# Minibinder variants against a Chitinophaga DUF4265 protein

The target was a DUF4265 domain-containing protein from Chitinophaga.

Target sequence: MWALIIDKEKGYYKIDNIPFYAPMIASDDIVYAEYDETEERLTYRRTIEVSGNSTIQVVIMDEAQDIEVLRAIFKDIGCESEGTGGRYFVVEIPAQLEYSTVRIKLEQLKDDGIIDYAEPYLSDNHQY

Starting binder: QLSRSQRGLIRFLNILRELELANSPKKGKEFVTYDLRADPGLADVDDSVDFDGVENEDDLIRAIRLFWRVMYGEDRRYFRRR

Folding the sequences together gives this model.
């Protein structure tokens, strides 16, 4: 996850991308991270401050679908997203947006065989 | 000691990490990784699960959906399992 340095001496970082695979983390969360000798990298340890945003993971099941059209559907209802250049993208549910609005669209696209999706992290704002 | 399937899952998620690393590298930012070895869901991966053989996009999609089932369960919602 790419992050802004908040306080390098304390090990505080603000997550600055929508996580591709890490569970329980969303964009704009402030996290504690430290160097891990086994991972040989700066490594997440815990969340210091939740942003209230949530993370959704999406795969495109119907190869005929245009990823940019699908991402625009979520953009139009208020969700940013990040892609891999292929049939996998991640969606941010912003803290102020009702998840039911987004989940209805996710379920419609899933029921139509267009996507499948996962909920790696729903904040307290987006519980259902 | 990690099983073959657990090591396979770690290798697969390292592919996703490399995609994330390449997605929008920014000067002056740090890359924070997630410790897959410390994830409690890793212990639930049995030896029948195979993440190897990701050679194309169809393989990647199947592996992502398998990762969801293993780590998040049938409802694909992580917090309910933890």
């Amino acid at each position: 996850m790419w992050a802004l340095i908040i306080d390098k001496e304390k090990g505080y970082y603000k997550i600055d991308n929508i996580p591709f695979y890490a569970p329980m983390i969303a964009s704009d969360d402030i996290v504690y991270a430290e160097y891990d000798e086994t991972e040989e990298r700066l490594t997440y340890r815990r969340t210091i401050e939740v942003s209230g945003n949530s993370t959704i993971q999406v795969v495109i099941m119907d190869e005929a679908q245009d990823i940019e059209v699908l991402r625009a559907i979520f953009k139009d209802i208020g969700c940013e997203s990040e892609g891999t250049g292929g049939r996998y993208f991640v969606v941010e549910i912003p803290a102020q947006l009702e998840y039911s609005t987004v989940r209805i669209k996710l379920e419609q696209l899933k029921d139509d065989g267009i996507i499948d999706y996962a909920e790696p992290y729903l904040s307290d704002n987006h519980q259902y | 000691q990690l099983s073959r399937s657990q090591r396979g899952l770690i290798r697969f998620l390292n592919i996703l990490r490399e995609l994330e690393l390449a997605n929008s590298p920014k000067k002056g930012k740090e890359f924070v990784t997630y410790d897959l070895r410390a994830d409690p869901g890793l212990a639930d991966v049995d030896d029948s699960v195979d993440f190897d053989g990701v050679e194309n996009e169809d393989d990647l999609i199947r592996a992502i959906r398998l990762f969801w089932r293993v780590m998040y369960g049938e409802d694909r919602r992580y917090f309910r399992r933890r």

Every structure and binding outcome described here was predicted by computation, not measured.

## K29R+F31P+R76G

Binder K29 paired with target D16, strand residue F31 lay against target M1 and W2, and R76 paired with target D116 near target K110. The variant's predicted affinity rose above that of the starting binder, making it the parent sequence. R29 kept the salt bridge and reached target W2, P31 still touched W2, and G76 retained a backbone hydrogen bond to target E119. Packing around W2 or reduced repulsion from K110 may have helped.

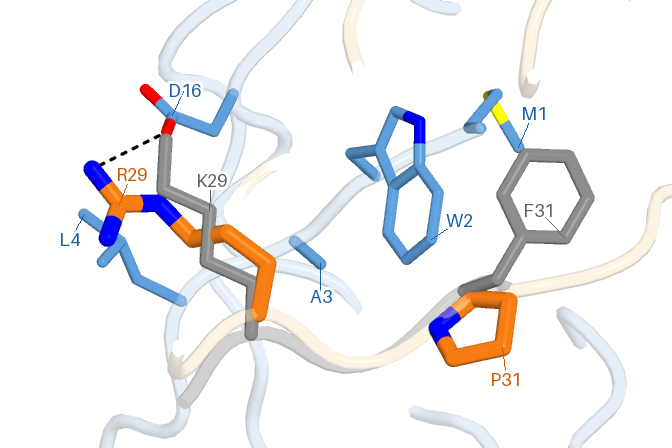
K29R and F31P near target M1, W2 and D16, with old side chains gray, new ones orange and target residues blue. These views use one predicted model apiece and draw its polar contacts as dashes; the discussion ignores those that don't recur across predictions.

## E20K+I61F+Y78R

Binder E20 hydrogen-bonded to target N17 and the M1 and F20 backbones; I61 touched target V59 and R87, and Y78 target P23, M24 and P120. The mutations greatly destabilized the modelled complex. K20 reached target E82 but lost those hydrogen bonds, F61 added target M61, and R78 lost the tyrosine's packing. Either loss could have been costly.

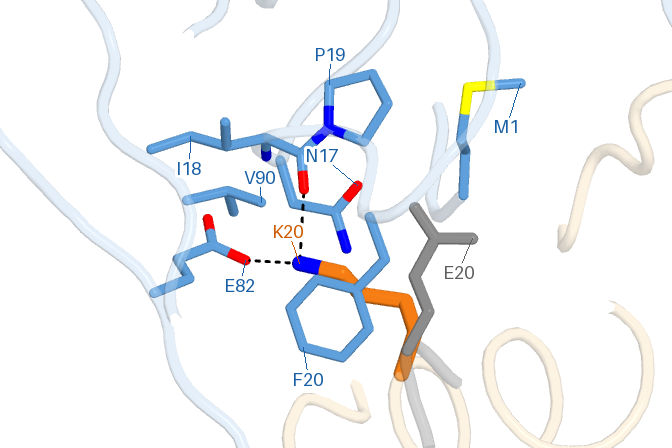
E20K with target M1, N17, F20 and E82.

## L21E+E30I+R80E

Binder L21 touched target M1 and W2, E30 lay against target I5 and Y13, and R80 had no lasting partner. Affinity was predicted to stay put. E21 paired with target R41 and I30 added target L42, while binder E57 lost its salt bridge to target R87, possibly offsetting the gains.

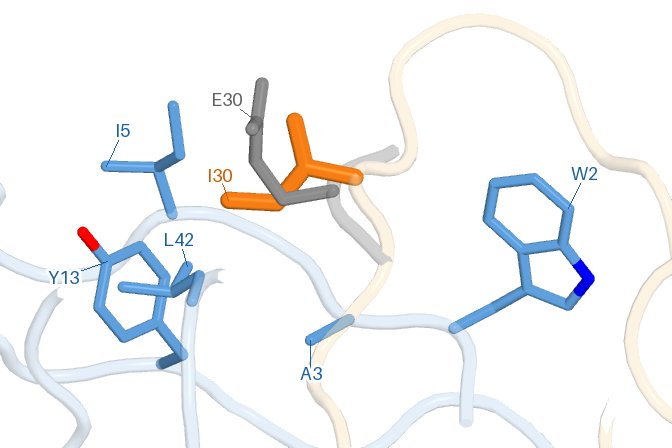
E30I with target I5, Y13 and L42.

## L21E+N23Y

Binder L21, late in the first helix, met target M1 and W2, while loop residue N23 grazed target F20, G83 and T84. Computed affinity hardly moved. E21 exchanged M1 for a salt bridge with target R41, and Y23 hydrogen-bonded to the T84 backbone. Such polar contacts may scarcely repay the cost of displacing water.

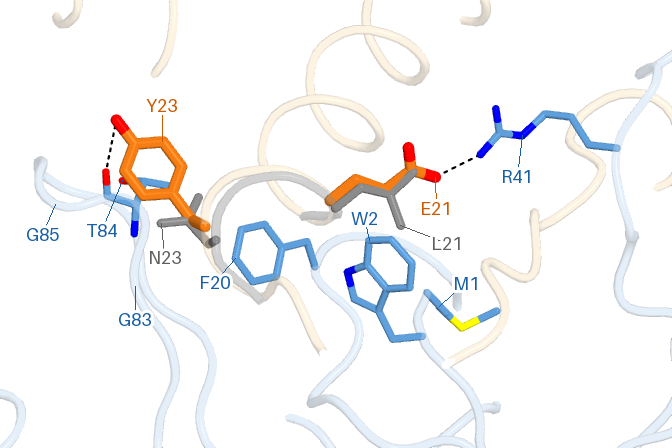
N23Y and L21E with target W2, R41 and T84.

## A22K+N23Y+V49A

Binder A22 and V49 made no persistent target contact, and N23 only brushed the surface around target T84. The modelled interface was about as stable as before. Y23 rested on T84, while K22 and A49 stayed unengaged, suggesting that these positions contributed little.

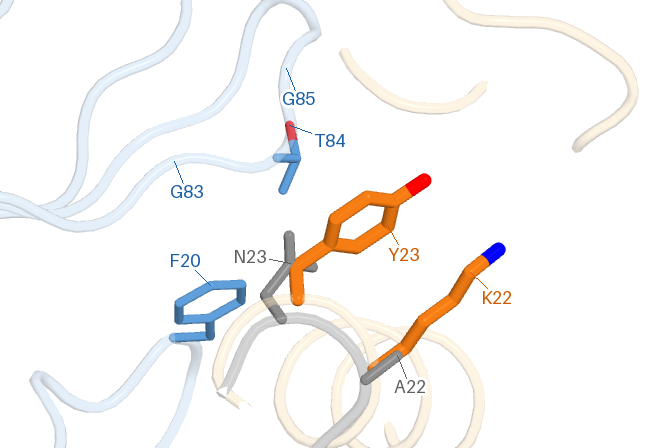
N23Y and A22K with target F20, G83 and T84.

## L19Q+D58E+R77I

Binder L19 touched target F20, D58 paired with target R87, and R77 bonded to target E119 and Y128. Predicted affinity stayed level with the parent sequence. Q19 and E58 preserved their predecessors' contacts, while I77 largely let go. The arginine's bonds were perhaps dispensable, or compensated elsewhere.

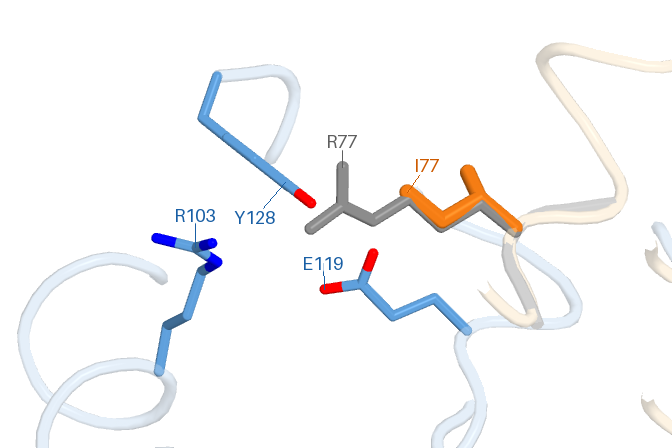
R77I with target R103, E119 and Y128.

## N23Y+R29V+V32F

Binder N23 skimmed target T84, R29 engaged target W2, A3, L4 and D16, and V32 sat against target L42 and Y44. This combination destabilized the predicted complex. Y23 touched T84 and F32 reached additional hydrophobic residues, but V29 made only a backbone bond to A3. Losing the D16 salt bridge, or crowding by F32, may explain the decline.

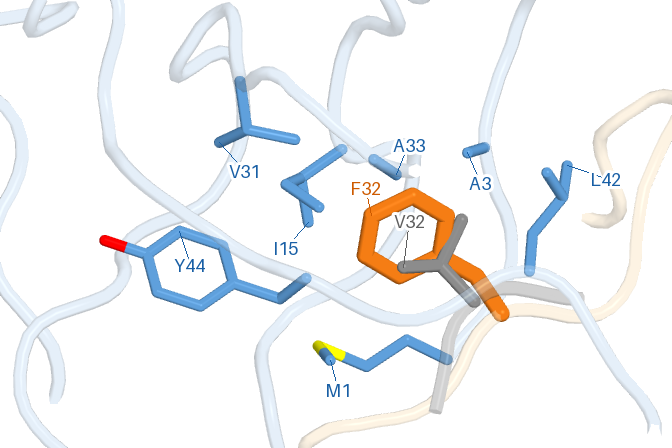
V32F with target I15, V31, L42 and Y44.

## E30I+D46P

Binder E30 touched target I5 and Y13 and bonded to target A3 through its backbone; loop residue D46 had no regular partner. Predicted affinity increased, and this variant became the parent sequence. I30 kept A3 and Y13, P46 stayed unengaged, and binder N23 gained hydrogen bonds to target W2 and E82. Proline may have stiffened its loop, and isoleucine may suit Y13, but E30I had also appeared in a neutral variant and neither mutation was tested alone.

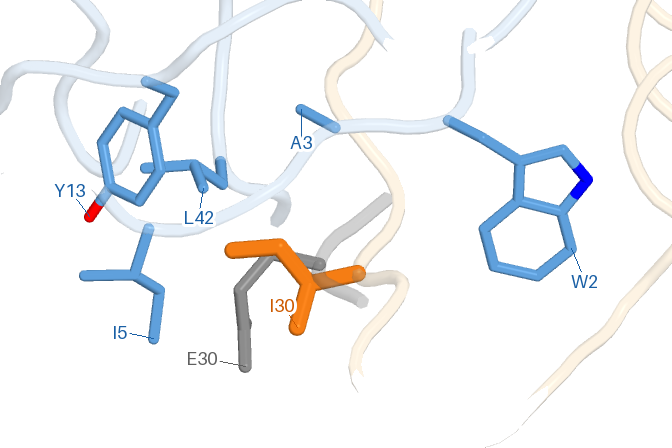
E30I with target A3, I5 and Y13.

## R29F+V32A+E57K

Binder R29 engaged target W2 and D16, V32 met target L42 and Y44, and E57 lay against target G86 and R87. Computed affinity moved sharply downward. F29 could not pair with D16, A32 no longer reached Y44, and K57 disengaged, perhaps repelled by R87. All three could have contributed.

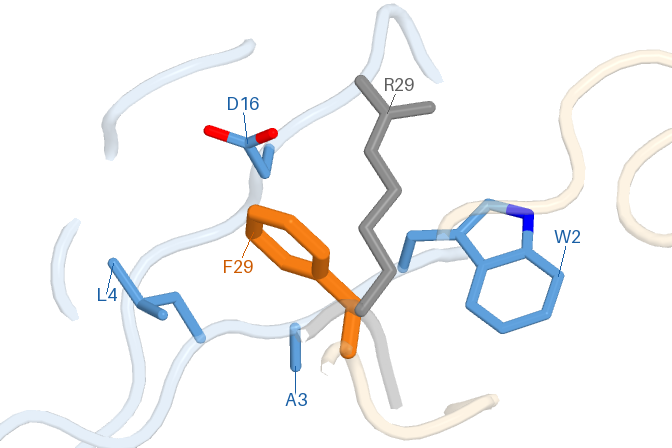
R29F with target W2, L4 and D16.

## R29K+L36I

Binder R29 held target D16 by a salt bridge and a hydrogen bond to its backbone, whereas L36 lacked a consistent contact. The predicted interface remained about as stable. K29 reproduced both bonds and I36 stayed uninvolved, so either positive side chain appeared adequate beside D16.

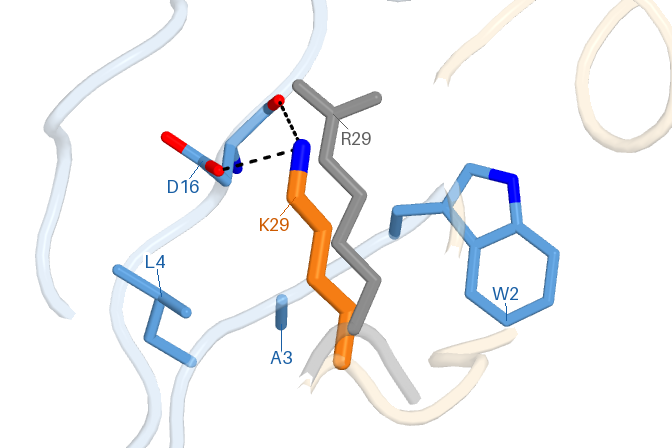
R29K with target W2 and D16.

## P25L+R29Q

Binder P25 and R29 both leaned on target W2, with R29 also pairing with target D16. The variant's expected affinity roughly matched that of the parent sequence. L25 only grazed W2, while Q29 kept that contact and hydrogen-bonded to D16. A neutral donor apparently could stand in for the charge.

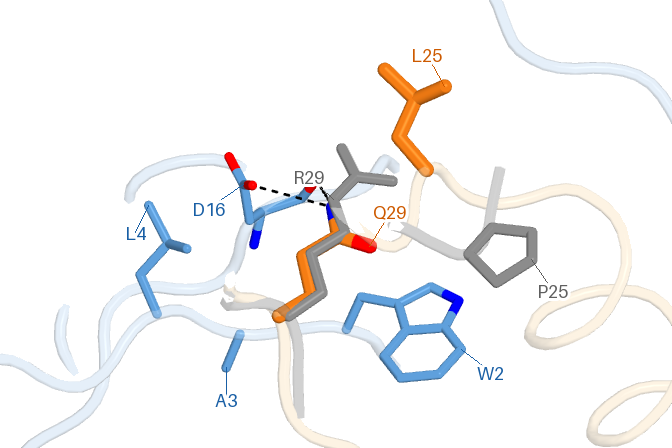
R29Q and P25L with target W2 and D16.

## E20N+L21A+Y72D

Binder E20 bonded to target M1, N17 and F20, L21 touched target W2, and Y72 nestled among target P23, Q57, A118 and P120. The mutations destabilized the computed complex. N20 bonded to the target I18 and F20 backbones but lost M1 and N17, A21 made only a backbone bond to W2, and D72 disengaged. Removing the tyrosine ring and rearranging the polar network were both plausible causes.

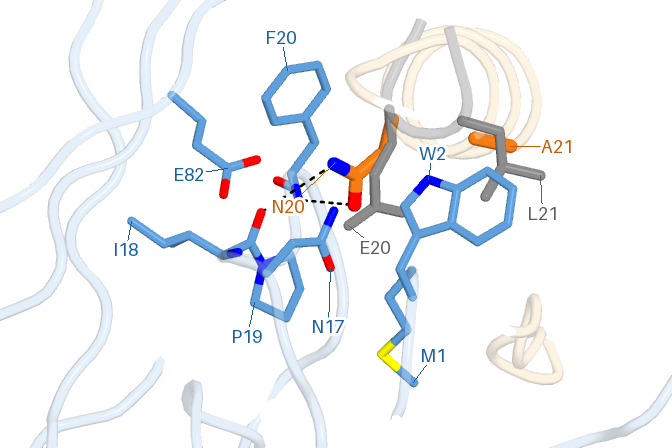
E20N and L21A with target M1, W2, N17 and F20.

## R29K+I30L

Binder R29 engaged target W2 and D16, and neighbouring I30 rested on target Y13. Affinity was predicted to hold steady. K29 kept the arginine's contacts, and L30 added target I5 and L42. Conserving charge and hydrophobic character seemed sufficient, with no evident benefit from the extra packing.

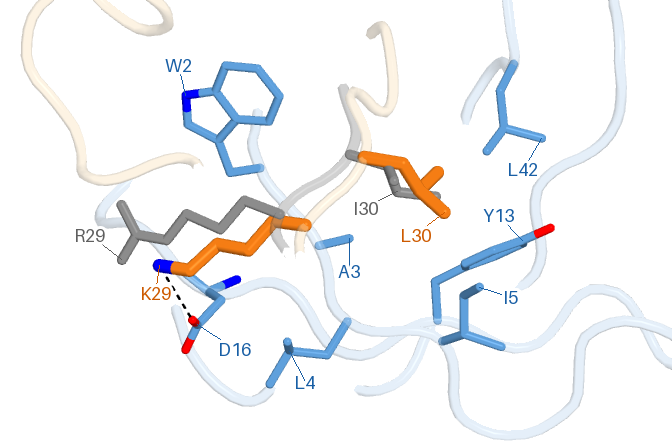
I30L and R29K with target I5, Y13, D16 and L42.

## E20D+I64L

Binder E20 hydrogen-bonded to target N17 and the M1 and F20 backbones, while I64 in the third helix touched target V59 and Y88. Modelled affinity moved downward. D20 lost the bond to F20, and L64 lost V59. The shorter acid or the altered branching may have loosened the fit.

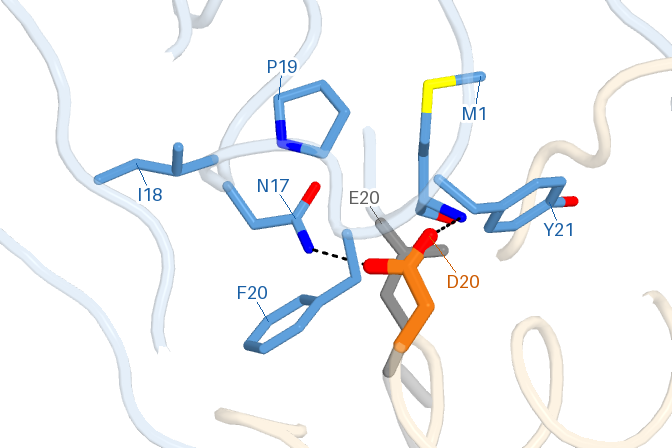
E20D with target M1, N17 and F20.

## E20D+R65Q

Binder E20 linked target M1, N17 and F20; R65 lay across target V59 and M61 and paired with target D116. The predicted interface was less stable. D20 kept the hydrogen bonds this time, but binder L19 and N23 lost contact with F20, and Q65 replaced the salt bridge with a hydrogen bond. A second decline with E20D suggested that length mattered, though the accompanying mutations could also have been responsible.

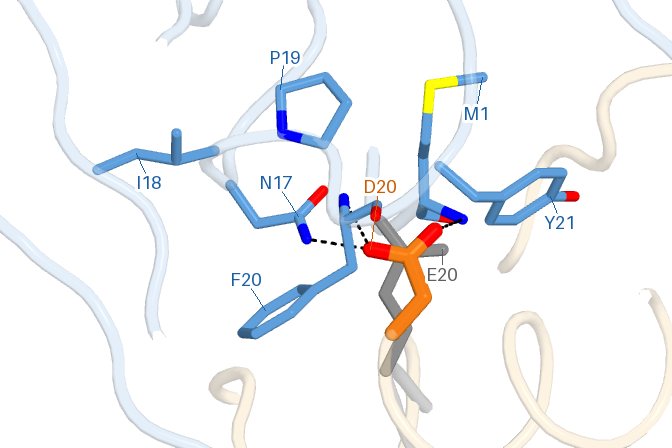
E20D with target N17, F20 and Y21.

## L21T+R29Q+W68F

Binder L21 touched target W2, R29 paired with target D16, and W68 covered target Q57 to V59 and D116 to A118. Predicted affinity sank below that of the parent sequence. T21 kept W2 and Q29 hydrogen-bonded to D16, but F68 lost V58, V59 and a hydrogen bond to Q57. Since R29Q had been tolerated, the smaller ring, lacking a hydrogen-bond donor, was the likeliest cause.

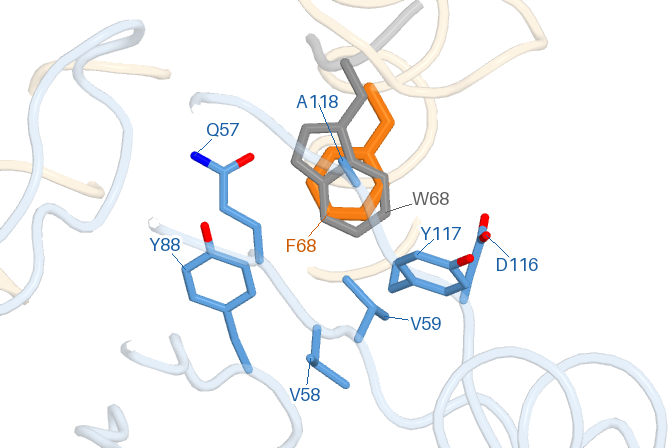
W68F with target Q57, V58, V59 and A118.

## R17I+I61F+I64T

Binder R17 lay against target Y21 and R41, while I61 and I64 shared target V59. The modelled complex was strongly destabilized. I17 made only glancing contact, F61 added target M61, and T64 lost V59. Weaker packing by both helices seemed likely; I61F, present in two steep declines, may also have been too bulky.

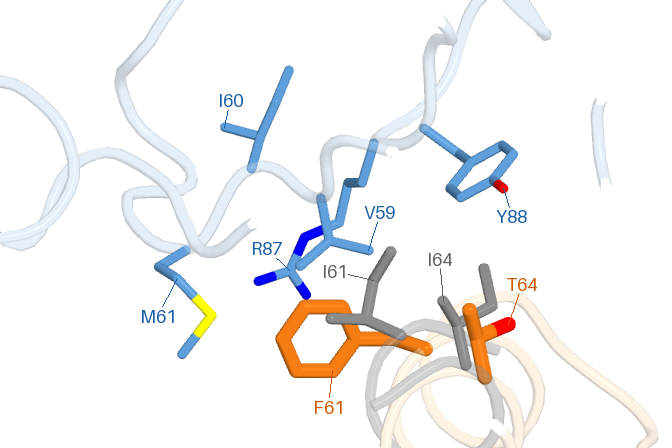
I61F and I64T with target V59, M61, R87 and Y88.

## G28M+R29Y

Binder G28 brushed target A3 and L4, and R29 paired with target D16. Affinity was predicted to decrease steeply. M28 gained nothing, and Y29 hydrogen-bonded to D16 without a salt bridge. Because glutamine had been tolerated there, aromatic bulk or the loss of glycine's flexibility was a better explanation than charge alone.

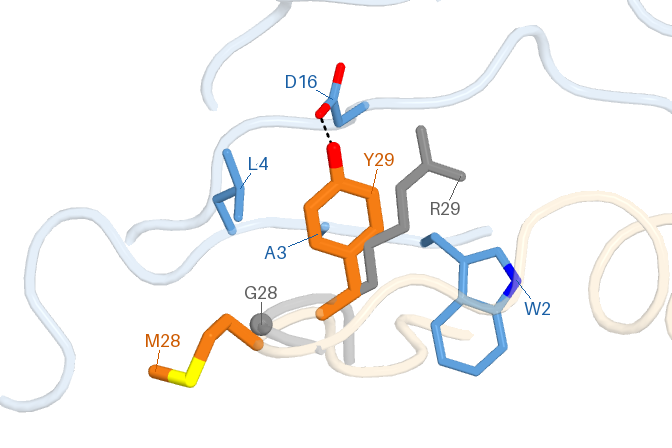
R29Y and G28M with target W2, A3, L4 and D16.

## L19S+P31I

Binder L19 rested on target F20 and T84, and P31 on target W2. Computed affinity fell markedly. S19 lost F20 and scarcely reached T84, while I31 still touched W2. Serine may have been too short where glutamine had sufficed, or proline's backbone constraint may have mattered.

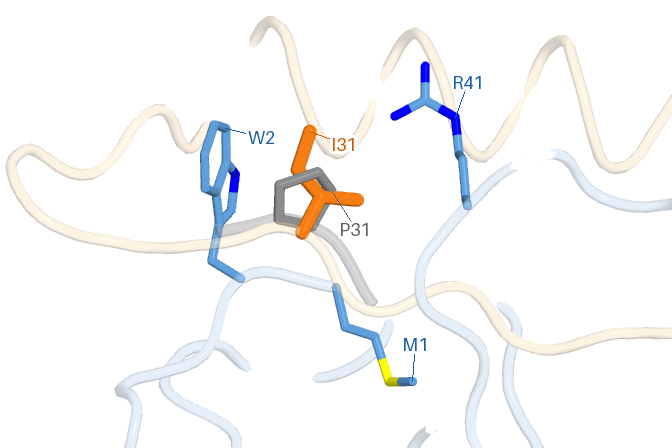
P31I with target M1, W2 and R41.

## Final design and target preferences

The best predicted design carried K29R+E30I+F31P+D46P+R76G.

Final binder: QLSRSQRGLIRFLNILRELELANSPKKGRIPVTYDLRADPGLADVPDSVDFDGVENEDDLIRAIRLFWRVMYGEDGRYFRRR

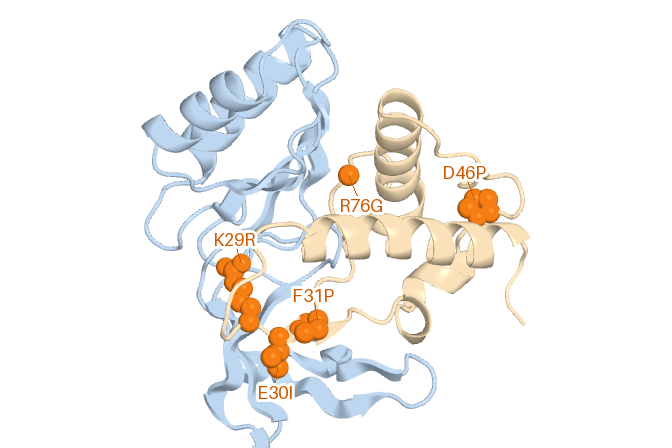
The final complex, with the target pale blue, the binder pale orange and side chains changed from the start as orange spheres.

In the binder's first helix, the predictions favored glutamate at 20 for hydrogen bonds to target M1, N17 and F20, and a side chain at 19 long enough to reach F20. At 29 they favored a flexible donor for target D16, whether arginine, lysine or glutamine. Along the adjoining strand they favored isoleucine or leucine at 30 against target Y13, proline at 31 against target W2, and valine at 32 against target L42 and Y44.

In the third helix and the loop beyond, the preferred models kept binder I61 and I64 on target V59, R65 paired with target D116, W68 and Y72 bonded to target Q57, and Y78 against target P23, M24 and P120.

The predictions argued against shortening or reversing the acid at 20, placing aromatics at 29 or 61, resizing V32, and replacing the aromatics at 68, 72 and 78. Every variant combined mutations, so each of these single-position preferences remained an inference.